# Minibinder variants against a DUF2325 domain-containing protein

Our target was a DUF2325 domain-containing protein from Bacillota.

Target sequence: MTVLLVGADQLGNIPKELKQYGCKEIIHWSGRKAKTRKKSIPANVEIVLVFYDFVSHGLMDVIKEQAKRRQLPIVFSRRGTCELRKALLHFRDKMQMSSDSQVKATI

Starting binder sequence: QLANLSPEEREHLLSIGMLFQMANEYARRQRRERGMSYRAGLRQFFRLFKEIYGDPADFEIEVN

Predicted complex (target, then binder):
Amino acid sequence: MTVLLVGADQLGNIPKELKQYGCKEIIHWSGRKAKTRKKSIPANVEIVLVFYDFVSHGLMDVIKEQAKRRQLPIVFSRRGTCELRKALLHFRDKMQMSSDSQVKATI
Amino acid sequence: QLANLSPEEREHLLSIGMLFQMANEYARRQRRERGMSYRAGLRQFFRLFKEIYGDPADFEIEVN
Repeated sequence: MTVLLVGADQLGNIPKELKQYGCKEIIHWSGRKAKTRKKSIPANVEIVLVFYDFVSHGLMDVIKEQAKRRQLPIVFSRRGTCELRKALLHFRDKMQMSSDSQVKATI
Repeated sequence: QLANLSPEEREHLLSIGMLFQMANEYARRQRRERGMSYRAGLRQFFRLFKEIYGDPADFEIEVN
């Protein structure tokens, strides 16, 4: 899985840590530099992750337009606590229940 | 590596990692079981997540 990470210039080792979770390649763009608006999303990108608090309005519009044209999912991360994790745990349980008639038989 | 992050930053990063791991596993399963392309499987994962939960307070999803 190849991820374009936009922003998070000040969050240290985020790209390195995300590689531990099945991200085989991470491409990082600065969220604060005007020249970033001239870049095109690389063809091998499969998901865009945007750190909402660190990305200019103009850059965000450019990224949304490019991702829409290429049918790429965009995830916008906002500063917060645990709400994503709670939703993910519930979704995992729901997906397991939805596929339990198929998947539990193989465990 | 995670030692250089605050506890809140570490927890948020782990949550993003869990999201991507679940999306990857879902897409690989759809490819294996239904012949769906990996990219179509990723889009389906995020569409289903958004349909069930909307946007969590700390996350917004555009499926496209």

Every structure and every effect on binding described here was computed, not measured.

## The faces of the binder's helices

The first candidate had alanine in place of Ser15, in the binder's first helix, and predicted binding was essentially unchanged. Alanine rested against the target's Leu84, as serine had, and also reached Arg85. The hydroxyl seemed dispensable, and the starting design remained our baseline.

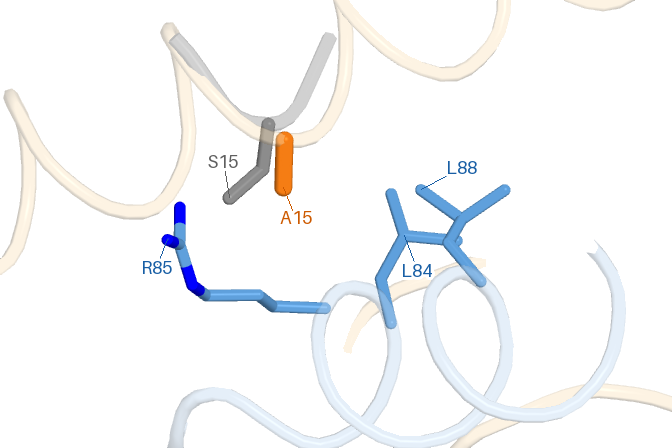
Alanine (orange) in place of the binder's Ser15 (gray), with the target's Leu84, Arg85 and Leu88 in blue. Each close-up shows one of several predicted models, with close polar atoms joined by dashes; the discussion ignores those that don't recur across predictions.

Next door, tryptophan in place of Leu14 left the modelled interface about as good as before. Leucine had leaned on the target's Tyr21; tryptophan kept that contact, added a hydrogen bond to it and reached Arg85. Packing against the target's Met95 and Leu84 diminished elsewhere, perhaps offsetting those gains.

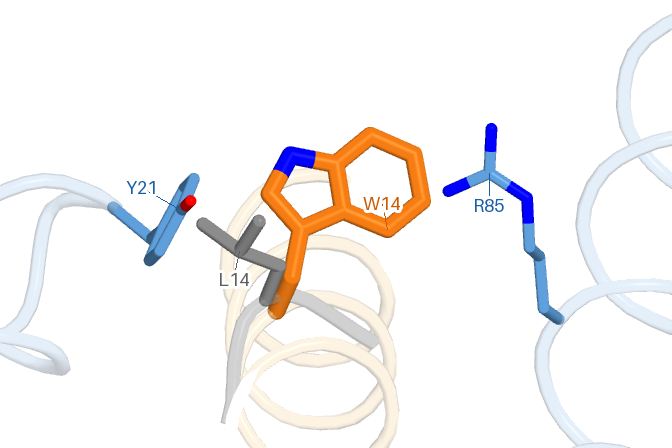
Tryptophan in place of Leu14, with the target's Tyr21 and Arg85.

In the second helix, methionine in place of Phe49 made little difference to predicted binding. Both side chains lay against the target's Ala87, Leu88 and Phe91, suggesting that a flexible hydrophobic chain could stand in for the ring.

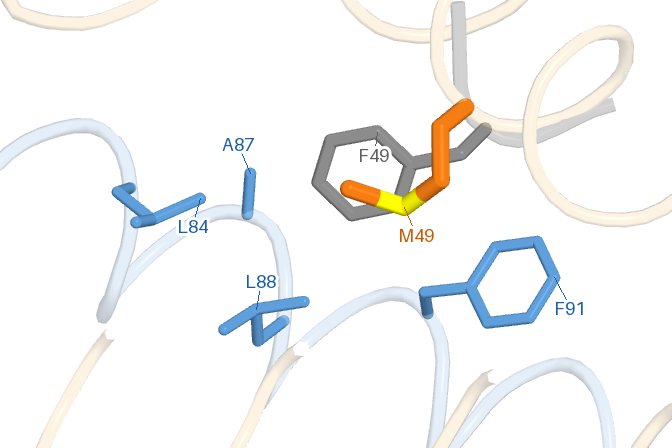
Methionine in place of Phe49, with the target's Leu84, Ala87, Leu88 and Phe91.

A turn further along, leucine in place of Tyr53 was predicted neither to stabilize nor to destabilize the complex. Leucine preserved the packing against the target's Ala87, His90 and Phe91 but gave up tyrosine's hydrogen bonds to the backbone of His90 and Phe91. Those bonds apparently added little.

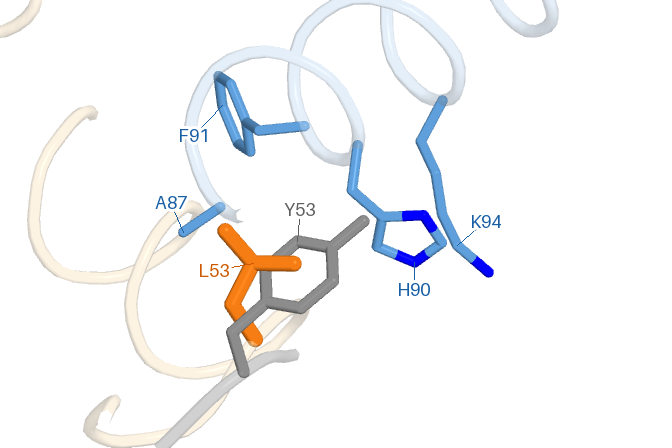
Leucine in place of Tyr53, with the target's Ala87, His90, Phe91 and Lys94.

Back in the first helix, with methionine in place of Phe20, predicted binding held steady. The ring had nestled among the target's Met1, Val3, Leu18, Cys23, Ile47 and Leu49. Methionine reached only Met1, Cys23 and Ile47, yet this partial hydrophobic cover seemed sufficient. None of the substitutions so far was carried forward.

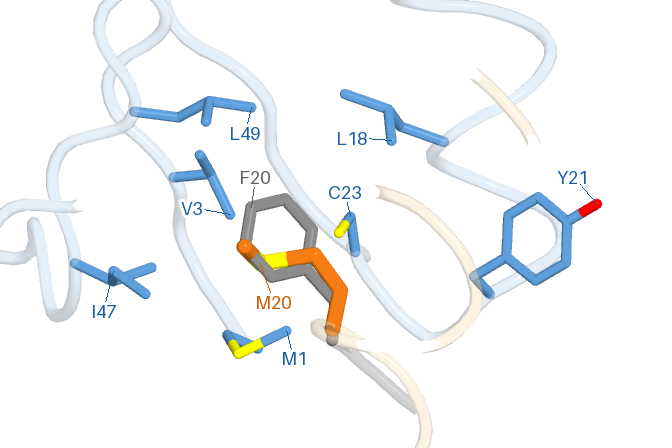
Methionine in place of Phe20, with target residues including Met1, Cys23 and Ile47.

## The chain ends and the patch around the target's Ile47

Arginine in place of Leu2, in the binder's N-terminal loop, had no appreciable effect on predicted binding. Leucine had touched the target's Glu17, whereas arginine found no lasting partner despite its complementary charge. The baseline stayed as it was.

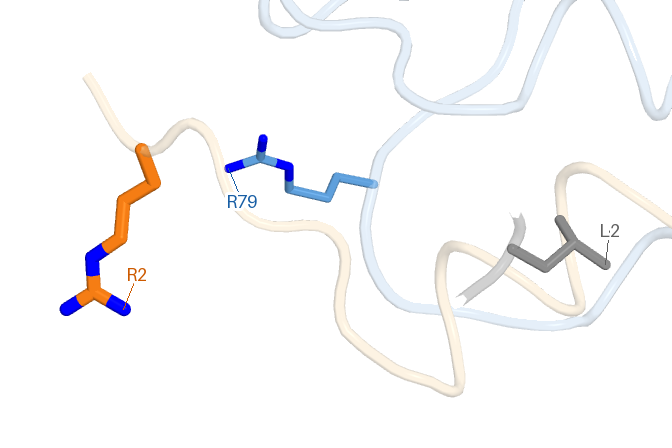
Arginine in place of Leu2, with the old binder superimposed on the new pose and the target's Arg79 shown.

At the opposite end of the chain, leucine in place of Asn64 was predicted to impair binding. Asparagine had contacted the target's Lys68 and Gln71 and hydrogen-bonded to the backbone of Leu72. Leucine retained only Lys68. Its side chain cannot form hydrogen bonds, so it probably cost this end a polar anchor.

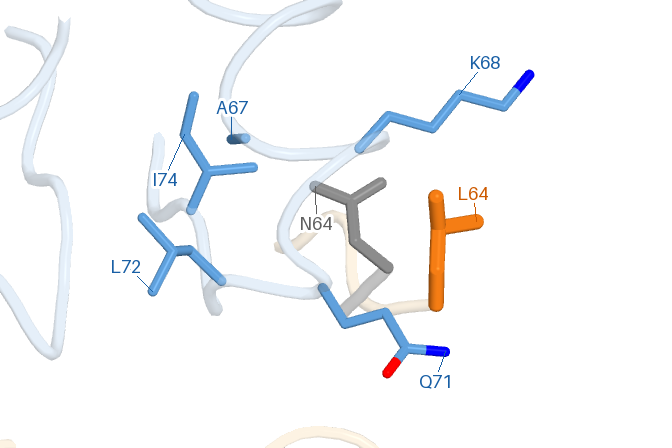
Leucine in place of Asn64, with the target's Lys68, Gln71 and Leu72.

With glutamate in place of Phe20, in the first helix, predicted binding was far weaker. The binder could not be placed reliably on the target, so there were no new contacts to interpret. Since methionine had been tolerated here, the likely problem was burying a charge among hydrophobic target residues such as Val3, Ile47 and Leu49.

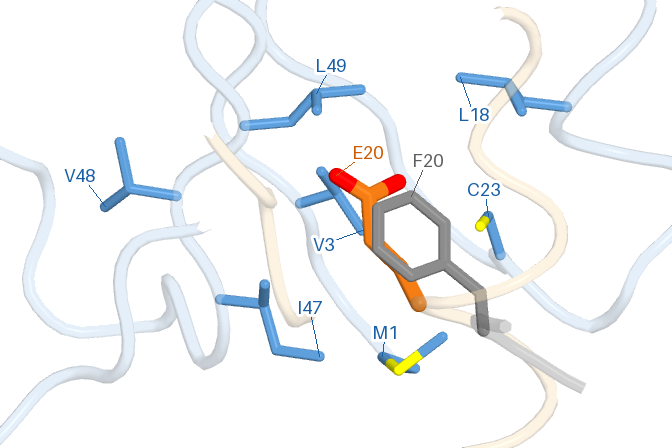
Glutamate in place of Phe20, superimposed on the earlier design's pose, with the target's Val3, Leu18, Ile47 and Leu49.

The next candidate put histidine in place of Leu42, in the second helix, and the modelled interface deteriorated. Leucine had rested on the target's Ile47; histidine met Met1 instead. Nearby, the binder's Tyr38 lost the target's Glu46, and the binder's Arg39 lost its hydrogen bonds to the target backbone at Ala43 and Val45. The more polar ring may have unsettled this whole stretch.

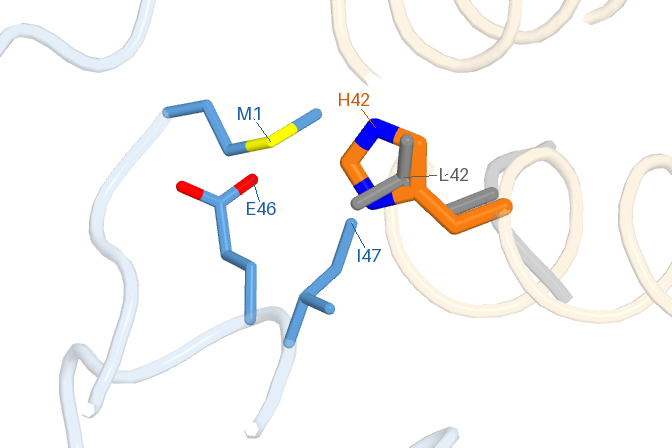
Histidine in place of Leu42, with the target's Met1, Glu46 and Ile47.

Serine in place of Gln1, at the binder's N-terminus, was predicted to improve binding over the starting design. Glutamine had only grazed the target's Asn13, Lys16 and Glu17, and serine merely brushed Gln10. Such faint contacts did not explain the gain, but this candidate became the baseline.

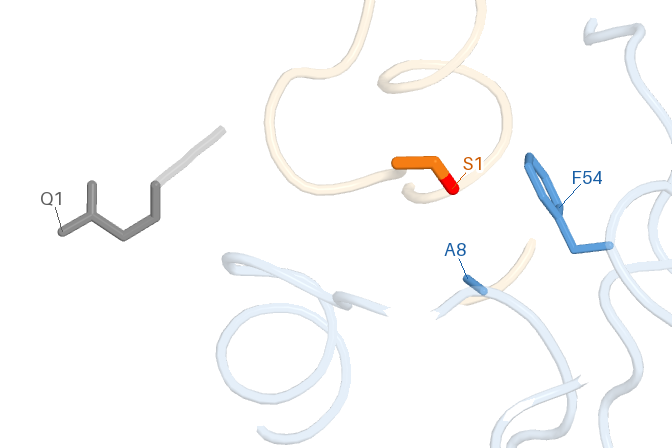
Serine in place of Gln1, with the old binder superimposed on the new pose and the target's Ala8 and Phe54 shown.

## The first helix and the strand

With alanine in place of Leu14, the modelled interface improved. Alanine all but surrendered leucine's contact with the target's Tyr21, and some packing was lost elsewhere. However, the binder's Leu2 gained a backbone hydrogen bond to the target's Gln10 and packing against Leu11, while the binder's Leu5 met the target's Ile14.

Tryptophan had brought no benefit here on the earlier baseline, so bulk seemed unnecessary, and a small residue may have let the N-terminal loop settle. Ala14 joined Ser1 in the baseline.

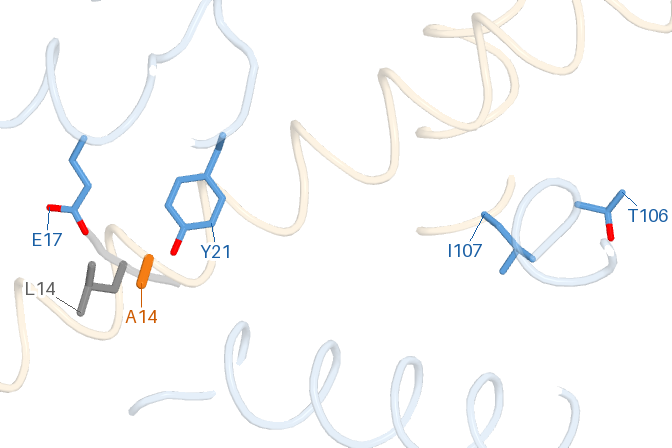
Alanine in place of Leu14, with the target's Glu17, Tyr21, Thr106 and Ile107.

In the binder's strand, valine in place of Phe59 was predicted to stabilize the complex. Valine kept the ring's target partners, Val75 and Leu84. Although some other contacts lapsed, the binder's Ile16, Leu19 and Met22 gained packing against the target's Leu49, Val75 and Arg92, respectively. Valine suits strands, and its smaller size may have helped the first helix sit closer. It was carried forward with Ser1 and Ala14.

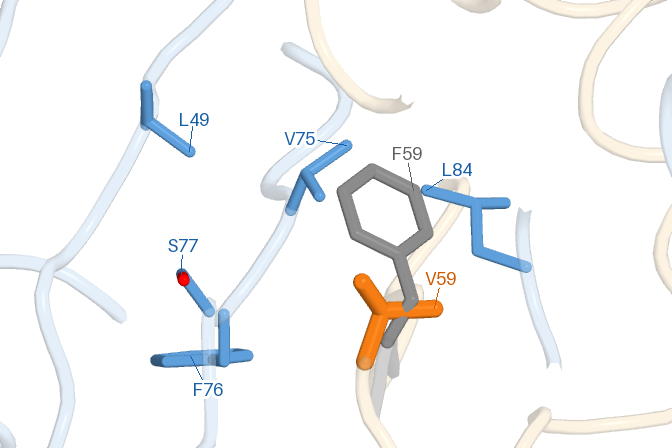
Valine in place of Phe59, with the target's Leu49, Val75 and Leu84.

Glutamate in place of Asn24, in the first helix, gave weaker predicted binding than this new baseline. Both residues lay against the target's Met1, and the binder's Glu11 even gained a salt bridge to the target's Arg85. The contacts left the result unexplained, though partly shielding a new charge from water could have been costly.

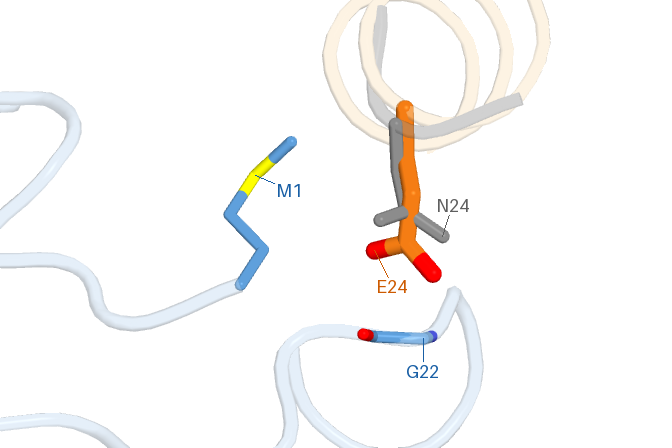
Glutamate in place of Asn24, with the target's Met1 and Gly22.

In the same helix, isoleucine in place of Gly17 was predicted to destabilize the complex. Glycine had scarcely reached the target's Leu18 and Tyr21; isoleucine pressed against both, and against Glu17. The binder's Phe20 traded the target's Cys23 for Leu18, while the binder's Leu5 and Leu13 lost the target's Ile14 and Leu18, respectively. The added bulk may have displaced its neighbours, and glycine stayed.

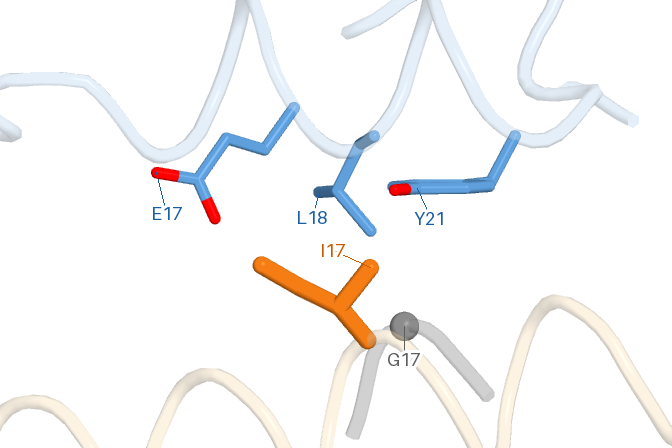
Isoleucine in place of Gly17, with the target's Glu17, Leu18 and Tyr21.

## The rim of the interface

With methionine in place of Val63, in the binder's C-terminal loop, the modelled interface deteriorated. Valine had skimmed the target's Gln71, Leu72 and Pro73, and methionine only skimmed Pro73. These marginal contacts offered no clear reason, and the baseline kept valine.

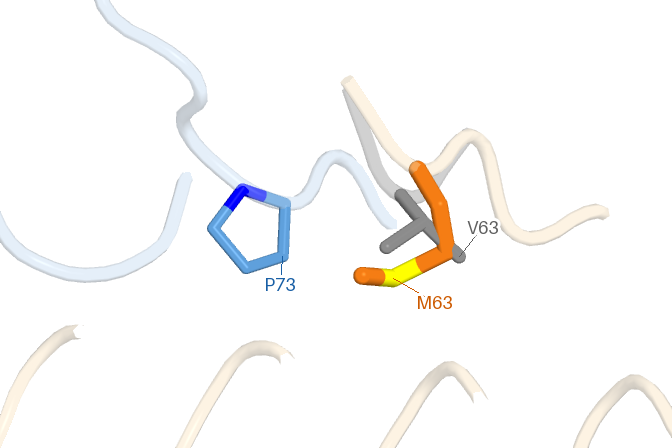
Methionine in place of Val63, with the target's Pro73.

Threonine in place of Tyr26, in the first helix, left predicted binding much the same. The position exchanged the target's Met95 for Ile107. The binder's Gln30 gained a hydrogen bond to the target backbone at Ala105, while the binder's Met22 lost the target's Leu88. It looked like an even trade and was not retained.

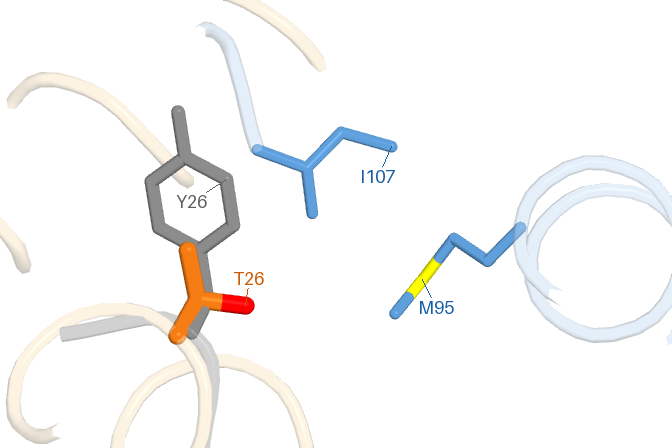
Threonine in place of Tyr26, with the target's Met95 and Ile107.

Histidine in place of Tyr38, in the second helix, was predicted to leave the complex about as stable. Tyrosine had lain against the target's Glu46, whereas histidine hydrogen-bonded to it. Either interaction seemed to serve, and the baseline was unchanged.

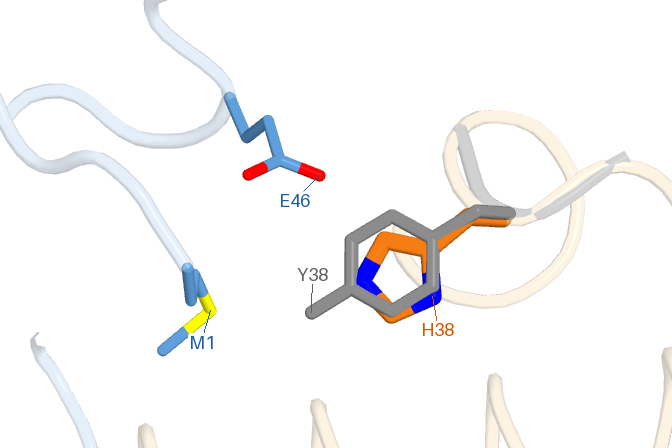
Histidine in place of Tyr38, with the target's Met1 and Glu46.

## The interface as a whole

The best design combined serine in place of Gln1, alanine in place of Leu14 and valine in place of Phe59. Its modelled interface was a confident one, and its predicted binding was far stronger than the starting design's.

Final binder sequence: SLANLSPEEREHLASIGMLFQMANEYARRQRRERGMSYRAGLRQFFRLFKEIYGDPADVEIEVN

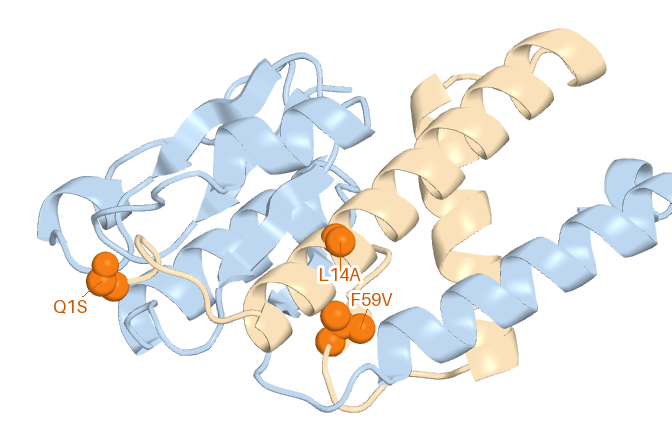
The final complex, with the target pale blue, the binder pale orange and the side chains that differ from the start as orange spheres.

So what did this target want? The predictions favored a hydrophobic core, with the binder's Ile16, Leu19, Phe20, Leu42 and Phe46 covering the target around Ile47, Leu49 and Val75. The binder's Met18, Met22, Phe49 and Tyr53 covered the target helix bearing Leu88 and Phe91. Methionine was tolerated at binder position 20 or 49, as was leucine at 53.

Around that core, the favored design held polar anchors. Its Asp58, Glu60 and Glu62 paired backbone to backbone with the target's Arg78, Phe76 and Ile74, and its Arg39 and Asn64 also hydrogen-bonded to the target backbone. Of these, only Asn64 was varied.

The predictions also favored compact residues at several binder positions: serine at 1, alanine at 14, glycine at 17 and valine at 59. They argued against isoleucine at 17, glutamate at 24, histidine at 42, methionine at 63 and leucine at 64, and most strongly against a negative charge at position 20, facing the target's hydrophobic patch.